Substitutions in a minibinder directed at a DUF2147 domain-containing protein

The target was a DUF2147 domain-containing protein from Bacteroidota, possibly a single domain of the full protein. Its modelled binding site lay mostly on strands and combined hydrophobic side chains with several lysines and an arginine.

Target sequence: MKNFFKTARVIFPLIFILLSMNMKAQTSEDKLIGKWTNEGKTRVIEFVKNGTSYDAIIRKAEDAGLIGKKQISGLKSSGKDSYIDGTVYIIKKGKTASCSAQITKDGLLNIKASYGMMSKTQVWTRL

Starting minibinder, 65 residues: SEEERRLRRAVLYYAADVQEGLIEALPAEPDEEELERQFERQFRAALEDPELAERFLRFYERAQQ

Predicted structure:
């Protein structure tokens, strides 16, 4: 029981340091890293590096139960500002779709999700 | 034919279900013209491919349970 308070004291400074280091590393490596929102501003996802690929974590959603879950995983750089071979999670249906993305010259993020012969592309803006 | 009309409903149901799922994952406005194009392409393919048609019909039948 008492270990909780001691752990909380130590963890707080370590979390701050880790967040600071991650922001610098992410900013210096790839434009994809960071938070993006959809046109309606109802969803925010945060891209983070996971080994040689990128995952996107839900940070804001109309359904709060989605917050903290992966929206996208395994997205891989395929050239400057282009990304392929990712997975989009259709969490409420328990299904997945394939994913690609591109950062435009204007700094927007086009995300394309595909399932079978169907696809949909959306424009996301950086926060 | 009744068979073709049922296939049409099955492919339309599938296409609508897929678009709903993609929008749920990455929220955006529905695109009726895009849905119609995607539906038409898949329906024409299913008319020429009995195995593909069977997959659409099976999906549709399970959704009716």
């Amino acid at each position: 029981m008492k270990n909780f308070f001691k752990t909380a004291r130590v963890i707080f400074p370590l979390i701050f340091i880790l967040l600071s280091m991650n922001m610098k590393a992410q900013t210096s490596e790839d434009k994809l890293i960071g938070k993006w929102t959809n046109e309606g501003k109802t969803r925010v996802i945060e891209f983070v590096k996971n080994g040689t690929s990128y995952d996107a974590i839900i940070r804001k959603a109309e359904d709060a139960g989605l917050i903290g879950k992966k929206q996208i995983s395994g997205l891989k750089s395929s050239g400057k500002d282009s990304y392929i071979d990712g997975t989009v999670y259709i969490i409420k249906k328990g299904k997945t779709a394939s994913c690609s993305a591109q950062i435009t010259k204007d700094g927007l993020l086009n995300i394309k999700a595909s399932y079978g012969m169907m696809s949909k592309t959306q424009v996301w803006t950086r926060l | 034919s009744e068979e073709e009309r049922r296939l049409r409903r099955a492919v339309l149901y599938y296409a609508a279900d897929v678009q709903e799922g993609l929008i749920e994952a990455l929220p955006a406005e529905p695109d009726e013209e895009e849905l119609e194009r995607q539906f038409e392409r898949q329906f024409r393919a299913a008319l020429e491919d009995p195995e593909l048609a069977e997959r659409f019909l099976r999906f549709y039948e399970r959704a009716q349970q």

All structures and outcomes were computed, and none was confirmed by experiment. The binder's first helix supplied most of the starting interface, with further contacts from the following loop and the second helix. Each step made one substitution in the template, the best design up to that point, and was compared with it.

Step 1 changed Ala15 to Phe in the first helix, where the alanine touched target Met118. The prediction was essentially unchanged, and the substitution was not kept. Phe15 met the same methionine and found no new partner, suggesting that there was room for a ring but little use for one.

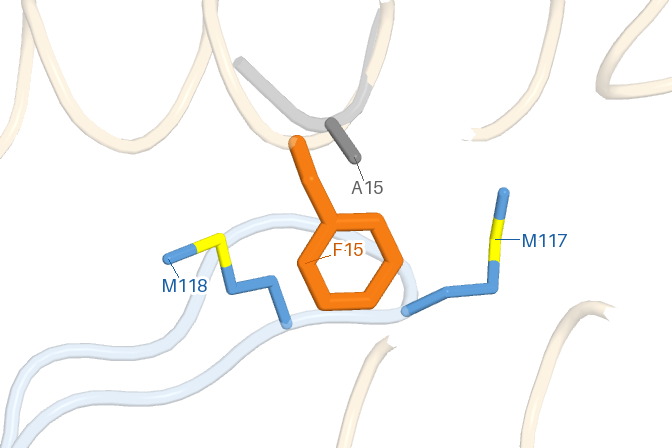
Ala15 to Phe, with the old side chain in gray, the new one in orange, and target Met117 and Met118 in blue. Here and below, any dashes link polar atoms that lie close in one sampled model; the discussion ignores those that don't recur across predictions.

Step 2 changed Val18 to Leu at a first-helix position lying against target Tyr115 and Met118. Predicted affinity fell. Leucine kept both partners, but binder Leu22, Ile23 and Leu26 lost contact with target Ser119, Lys120 and Ile111, respectively. The longer side chain may have shifted the rest of the helix.

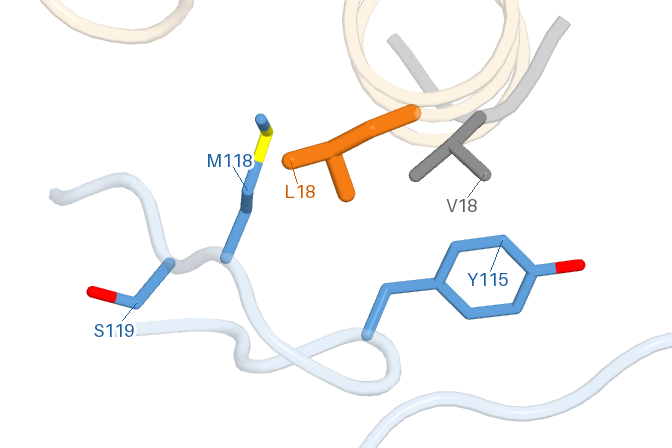
Val18 to Leu, with target Tyr115, Met118 and Ser119.

Step 3 changed Leu26 to Lys at the end of the first helix. The leucine sat among target Val88, Ile111 and Trp124, and its backbone hydrogen-bonded to target Gln122. The calculation strongly disfavored the variant and could not place it reliably on the target. Burying a charge among these hydrophobic residues was the likely cost.

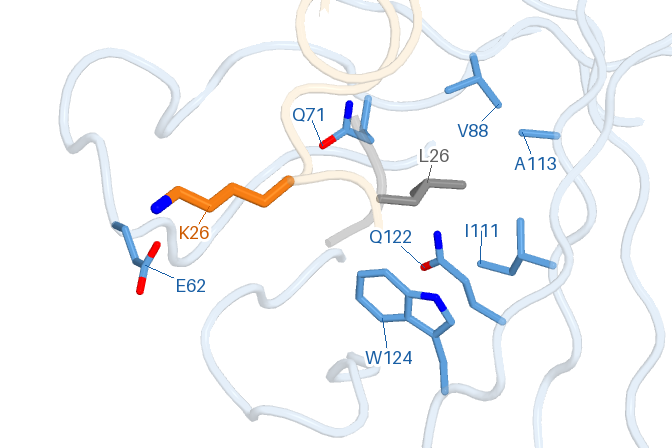
Leu26 to Lys, overlaid on the template's pose, with target Val88, Ile111, Gln122 and Trp124.

Step 4 changed Leu22 to Val, a helical turn earlier, where leucine reached target Ala113 and Ser119. The modelled interface deteriorated. Valine kept Ala113 and exchanged Ser119 for target Lys120, while binder Glu24 lost its backbone hydrogen bond to target Arg43. The shorter, beta-branched side chain probably filled this space less well.

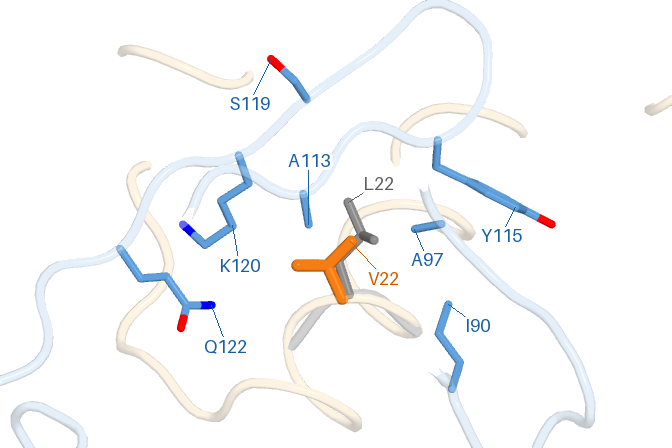
Leu22 to Val, with target residues including Ala113, Ser119 and Lys120.

Step 5 changed Gln38 to Arg in the second helix, where glutamine rested on target Met118. The variant was less likely to bind, by the model. Arginine retained that contact and hydrogen-bonded to the backbone of target Met117, but the first helix lost contacts with target Tyr115, Ser119 and Lys120. Those losses, or added positive charge near a lysine-rich site, may have outweighed the new bond.

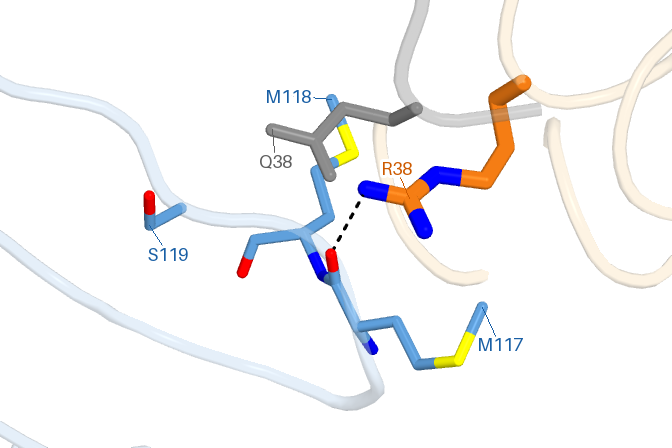
Gln38 to Arg, with target Met117, Met118 and Ser119.

Step 6 changed Ala15 to Leu, again beside target Met118. The calculation showed no clear preference, and the starting design remained the template. Like phenylalanine, leucine touched only that methionine, so extra hydrophobic bulk appeared to be tolerated without benefit.

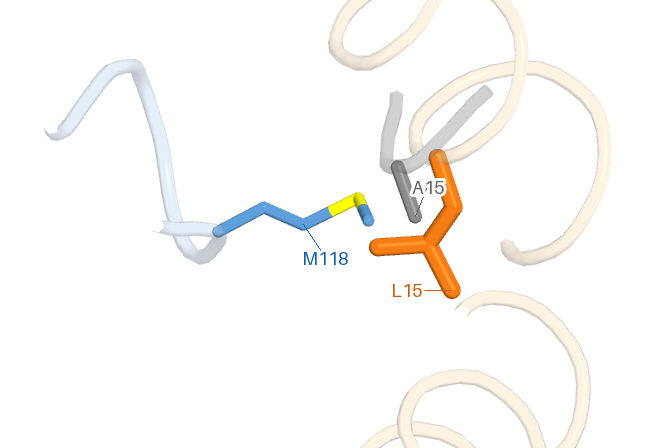
Ala15 to Leu, with target Met118.

Step 7 changed Gln42 to Leu in the second helix, where glutamine lay against target Met117 and Met118. The modelled interface improved, and the variant became the template. Leucine kept both partners, and binder Leu52 also reached Met117. A hydrocarbon side chain probably suited the two nonpolar methionines better than an amide, which is costly to remove from water.

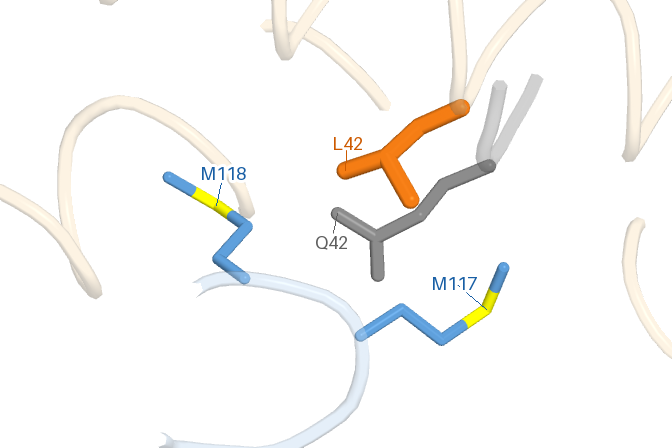
Gln42 to Leu, with target Met117 and Met118.

Step 8 changed Glu20 to Pro within the first helix. The glutamate ran alongside target Lys93 and formed a salt bridge with it. The result was a large predicted loss. Proline made no consistent contact with the target. It both removed the charge pair and lacked the backbone NH that a helix needs, and either could have contributed.

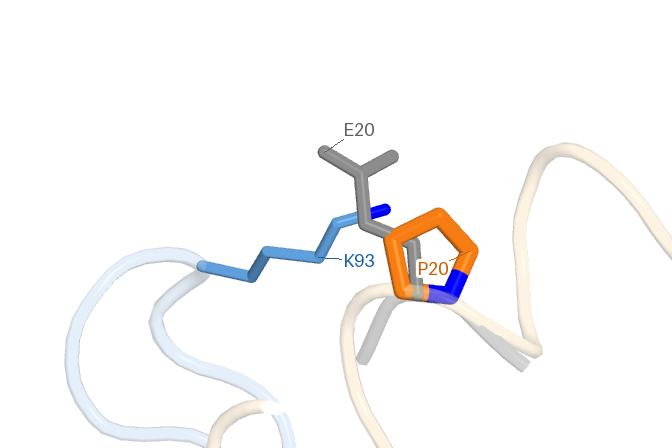
Glu20 to Pro, with target Lys93.

Step 9 changed Glu34 to His in the second helix, replacing a salt-bridge partner of target Lys120. Predicted affinity stayed about level, and the template was retained. Histidine leaned against the lysine and hydrogen-bonded to the backbone of target Ser119, which suggested that another polar residue could serve here.

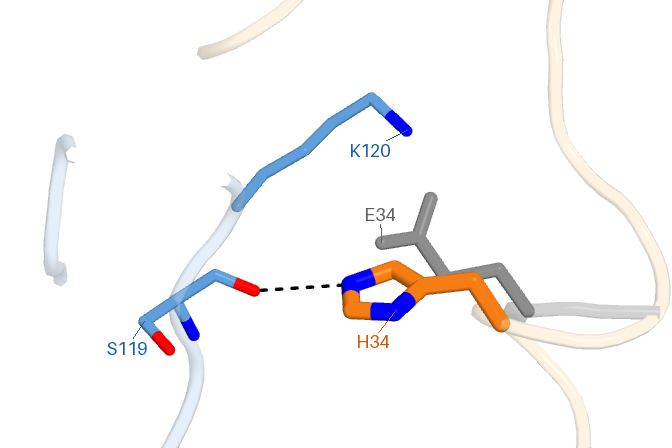
Glu34 to His, with target Ser119 and Lys120.

Step 10 changed Glu24 to Lys in the first helix. The glutamate touched target Lys92, and its backbone hydrogen-bonded to target Arg43. The calculation was indifferent, so Glu24 stayed. Lysine lost the Lys92 contact but preserved the backbone bond, which needs no particular side chain and may explain why charge reversal was tolerated.

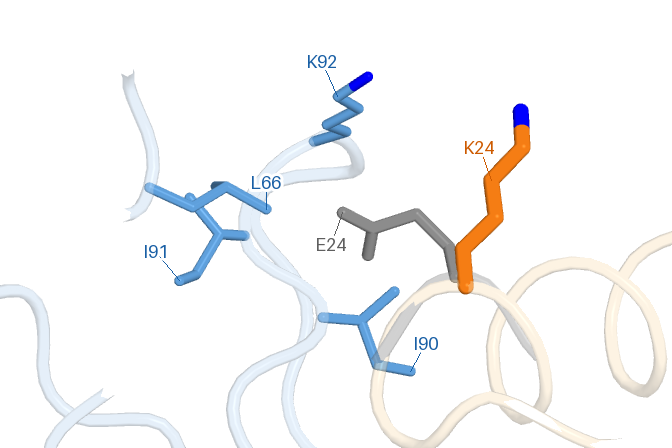
Glu24 to Lys, with target Leu66, Ile90, Ile91 and Lys92.

Step 11 changed Glu34 to Met, again at the salt bridge with target Lys120. The substitution was disfavored by the calculation. Methionine still touched the lysine, but binder Ile23 no longer did. Histidine had lost that contact and the salt bridge without penalty, so methionine's lack of polarity was the more plausible cause.

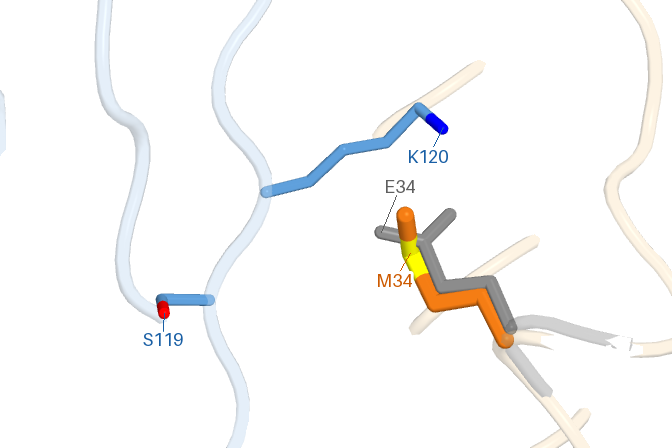
Glu34 to Met, with target Ser119 and Lys120.

Step 12 changed Ala25 to Met near the end of the first helix. The alanine sat against target Ile90, with backbone hydrogen bonds to target Arg43 and Gln71. Predicted affinity fell sharply. Methionine additionally reached target Val88 and Ala97 but lost the bond to Arg43. Despite the added contacts, it was probably too large to let the helix sit closely.

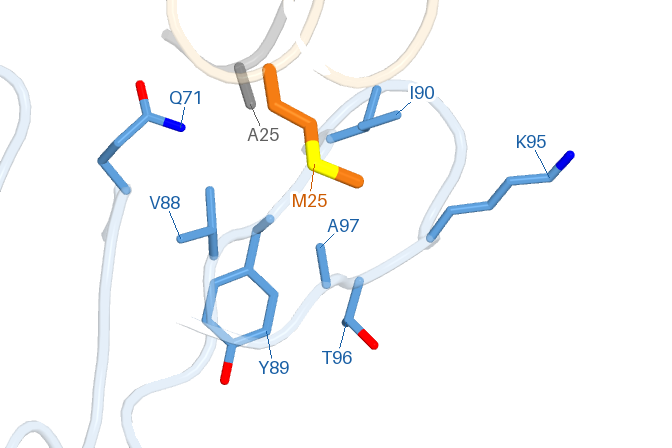
Ala25 to Met, with target residues including Gln71, Val88, Ile90 and Ala97.

Step 13 changed Ala25 to Glu, at the same contact with target Ile90. The modelled interface deteriorated severely. Glutamate touched target Tyr89, Ile90 and Ile91 and hydrogen-bonded to target Gln71 and the Ile91 backbone, while binder Glu20 lost its salt bridge to target Lys93. Both substitutions at position 25 pointed to limited space, here perhaps compounded by partial burial of a charge.

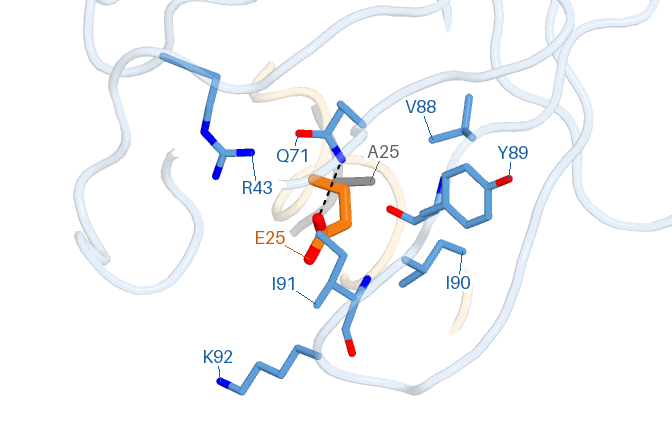
Ala25 to Glu, with target residues including Gln71, Tyr89, Ile90 and Ile91.

Step 14 changed Ala15 to Arg, next to target Met118. The variant was much less likely to bind, by the model. Arginine kept that contact, but binder Ile23 and Glu34 both disengaged from target Lys120. Since phenylalanine and leucine had been accommodated, positive charge was a likelier cause than size.

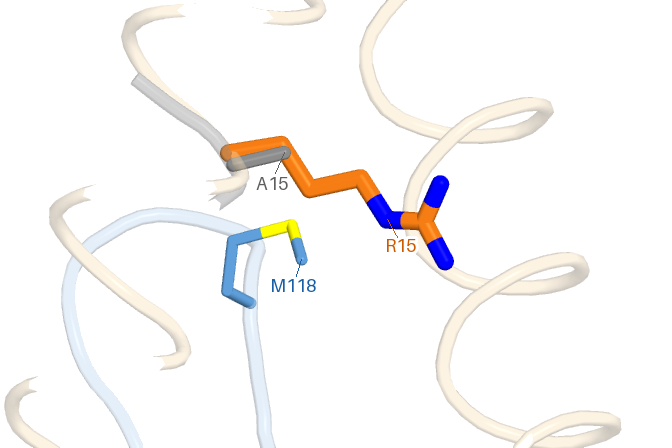
Ala15 to Arg, with target Met118.

Step 15 changed Gln19 to Met in the first helix, where glutamine only grazed target Met118. This gave a predicted gain, and Met19 joined Leu42 in the template. Methionine settled against target Met118 and Lys120. Its flexible, nonpolar chain probably covered the target methionine and the hydrocarbon stem of the lysine better than the amide had.

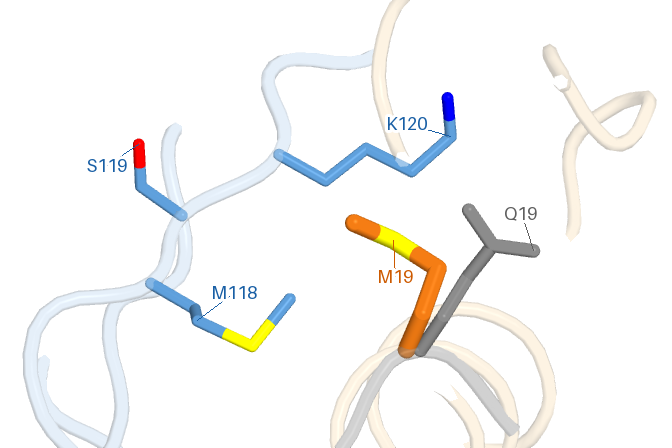
Gln19 to Met, with target Met118, Ser119 and Lys120.

Step 16 changed Tyr14 to Gln in the first helix. In this template, the tyrosine made only marginal contact with target Tyr115 and Gly116. The predicted loss was large, and no dependable binding arrangement emerged. The tyrosine's sparse contacts did not explain an effect of this size.

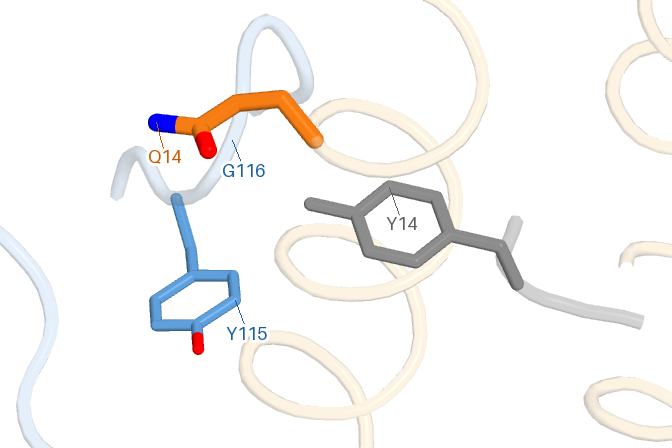
Tyr14 to Gln, overlaid on the template's pose, with target Tyr115 and Gly116.

Step 17 changed Glu34 to Asp, shortening the acid paired with target Lys120. The prediction held about steady, and the substitution was not adopted. Aspartate lost the salt bridge and merely brushed target Ser119. Together with the histidine and methionine variants, this suggested that polarity mattered more here than the bridge itself.

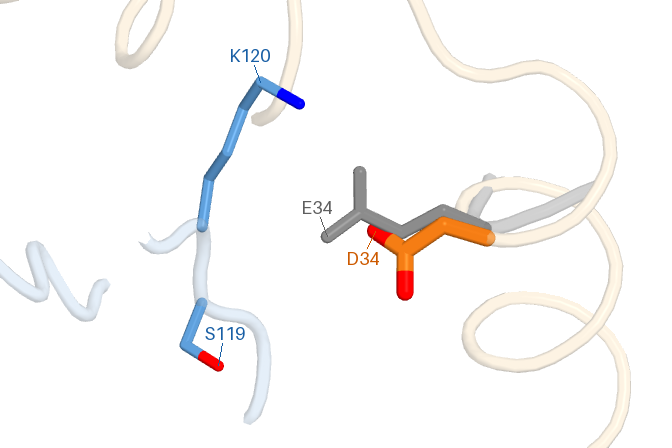
Glu34 to Asp, with target Ser119 and Lys120.

Step 18 repeated Glu20 to Pro on the template containing Met19, in which the glutamate still paired with target Lys93. It was again strongly disfavored by the calculation. Proline found no lasting partner on the target, and helix distortion and the missing salt bridge both remained plausible causes.

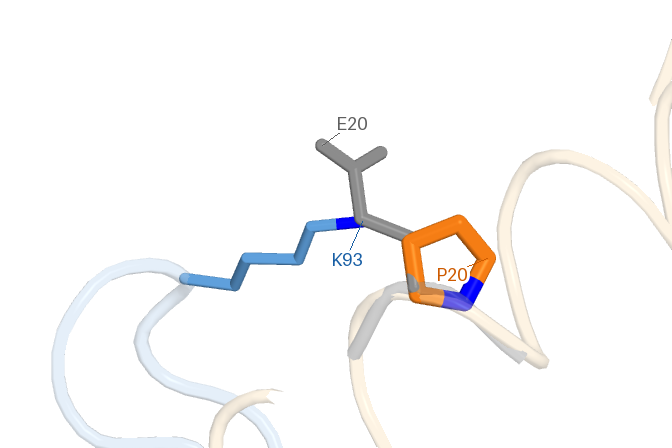
Glu20 to Pro, shown beside target Lys93.

Step 19 changed Pro27 to Ala in the loop after the first helix. The proline touched target Arg43 and Trp124, and its backbone hydrogen-bonded to target Asn38. Predicted affinity rose, and the substitution was kept. Alanine preserved that bond and the Arg43 contact, left Trp124 and fitted against Asn38. Binder Glu24 gained a salt bridge to Arg43 as binder Ala25 lost its backbone bond there, and binder Leu26 traded target Gln71 and Val88 for target Ala113. Removing the proline ring may have let this segment settle more comfortably.

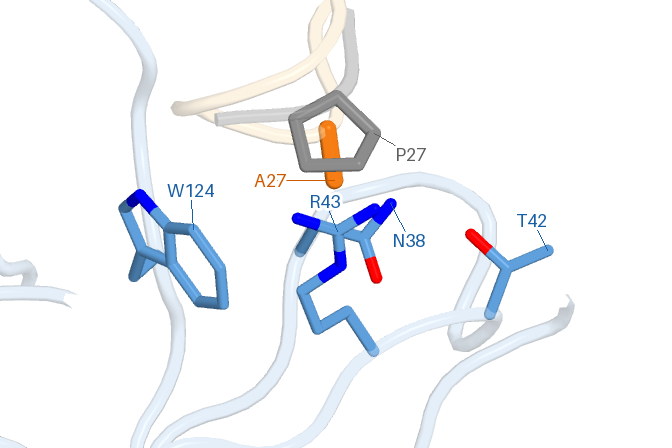
Pro27 to Ala, with target Asn38, Thr42, Arg43 and Trp124.

The best design carried Gln19 to Met, Pro27 to Ala and Gln42 to Leu. The calculation favored it strongly over the starting design, and its interface was predicted with confidence.

Final sequence: SEEERRLRRAVLYYAADVMEGLIEALAAEPDEEELERQFERLFRAALEDPELAERFLRFYERAQQ

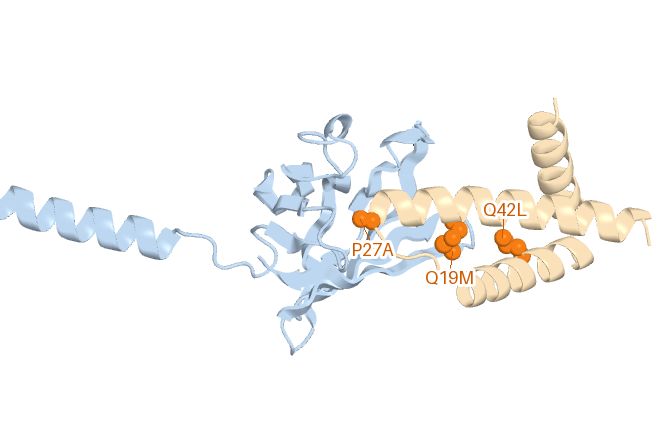
The final complex, with the target in pale blue, the binder in pale orange, and binder Met19, Ala27 and Leu42 as orange spheres.

Overall, the predictions favored nonpolar coverage of target Met117 and Met118, with methionine at binder position 19 and leucine at 42 in place of glutamines. Along the first helix they favored closely matched sizes: Val18 against target Tyr115 and Met118, Leu22 against target Ala113, a small Ala25 against target Ile90, and a hydrophobic Leu26 beside target Ile111. They also favored retaining binder Tyr14, keeping Glu20 opposite target Lys93, and using alanine rather than proline at loop position 27. Binder position 34 accepted each polar residue tried, position 24 either charge, and position 15 larger hydrophobic groups. The changes to avoid, by the model, were positive charge at binder positions 15, 26 and 38, proline at 20, long side chains at 25, glutamine at 14, methionine at 34, and exchanges of valine and leucine at 18 and 22.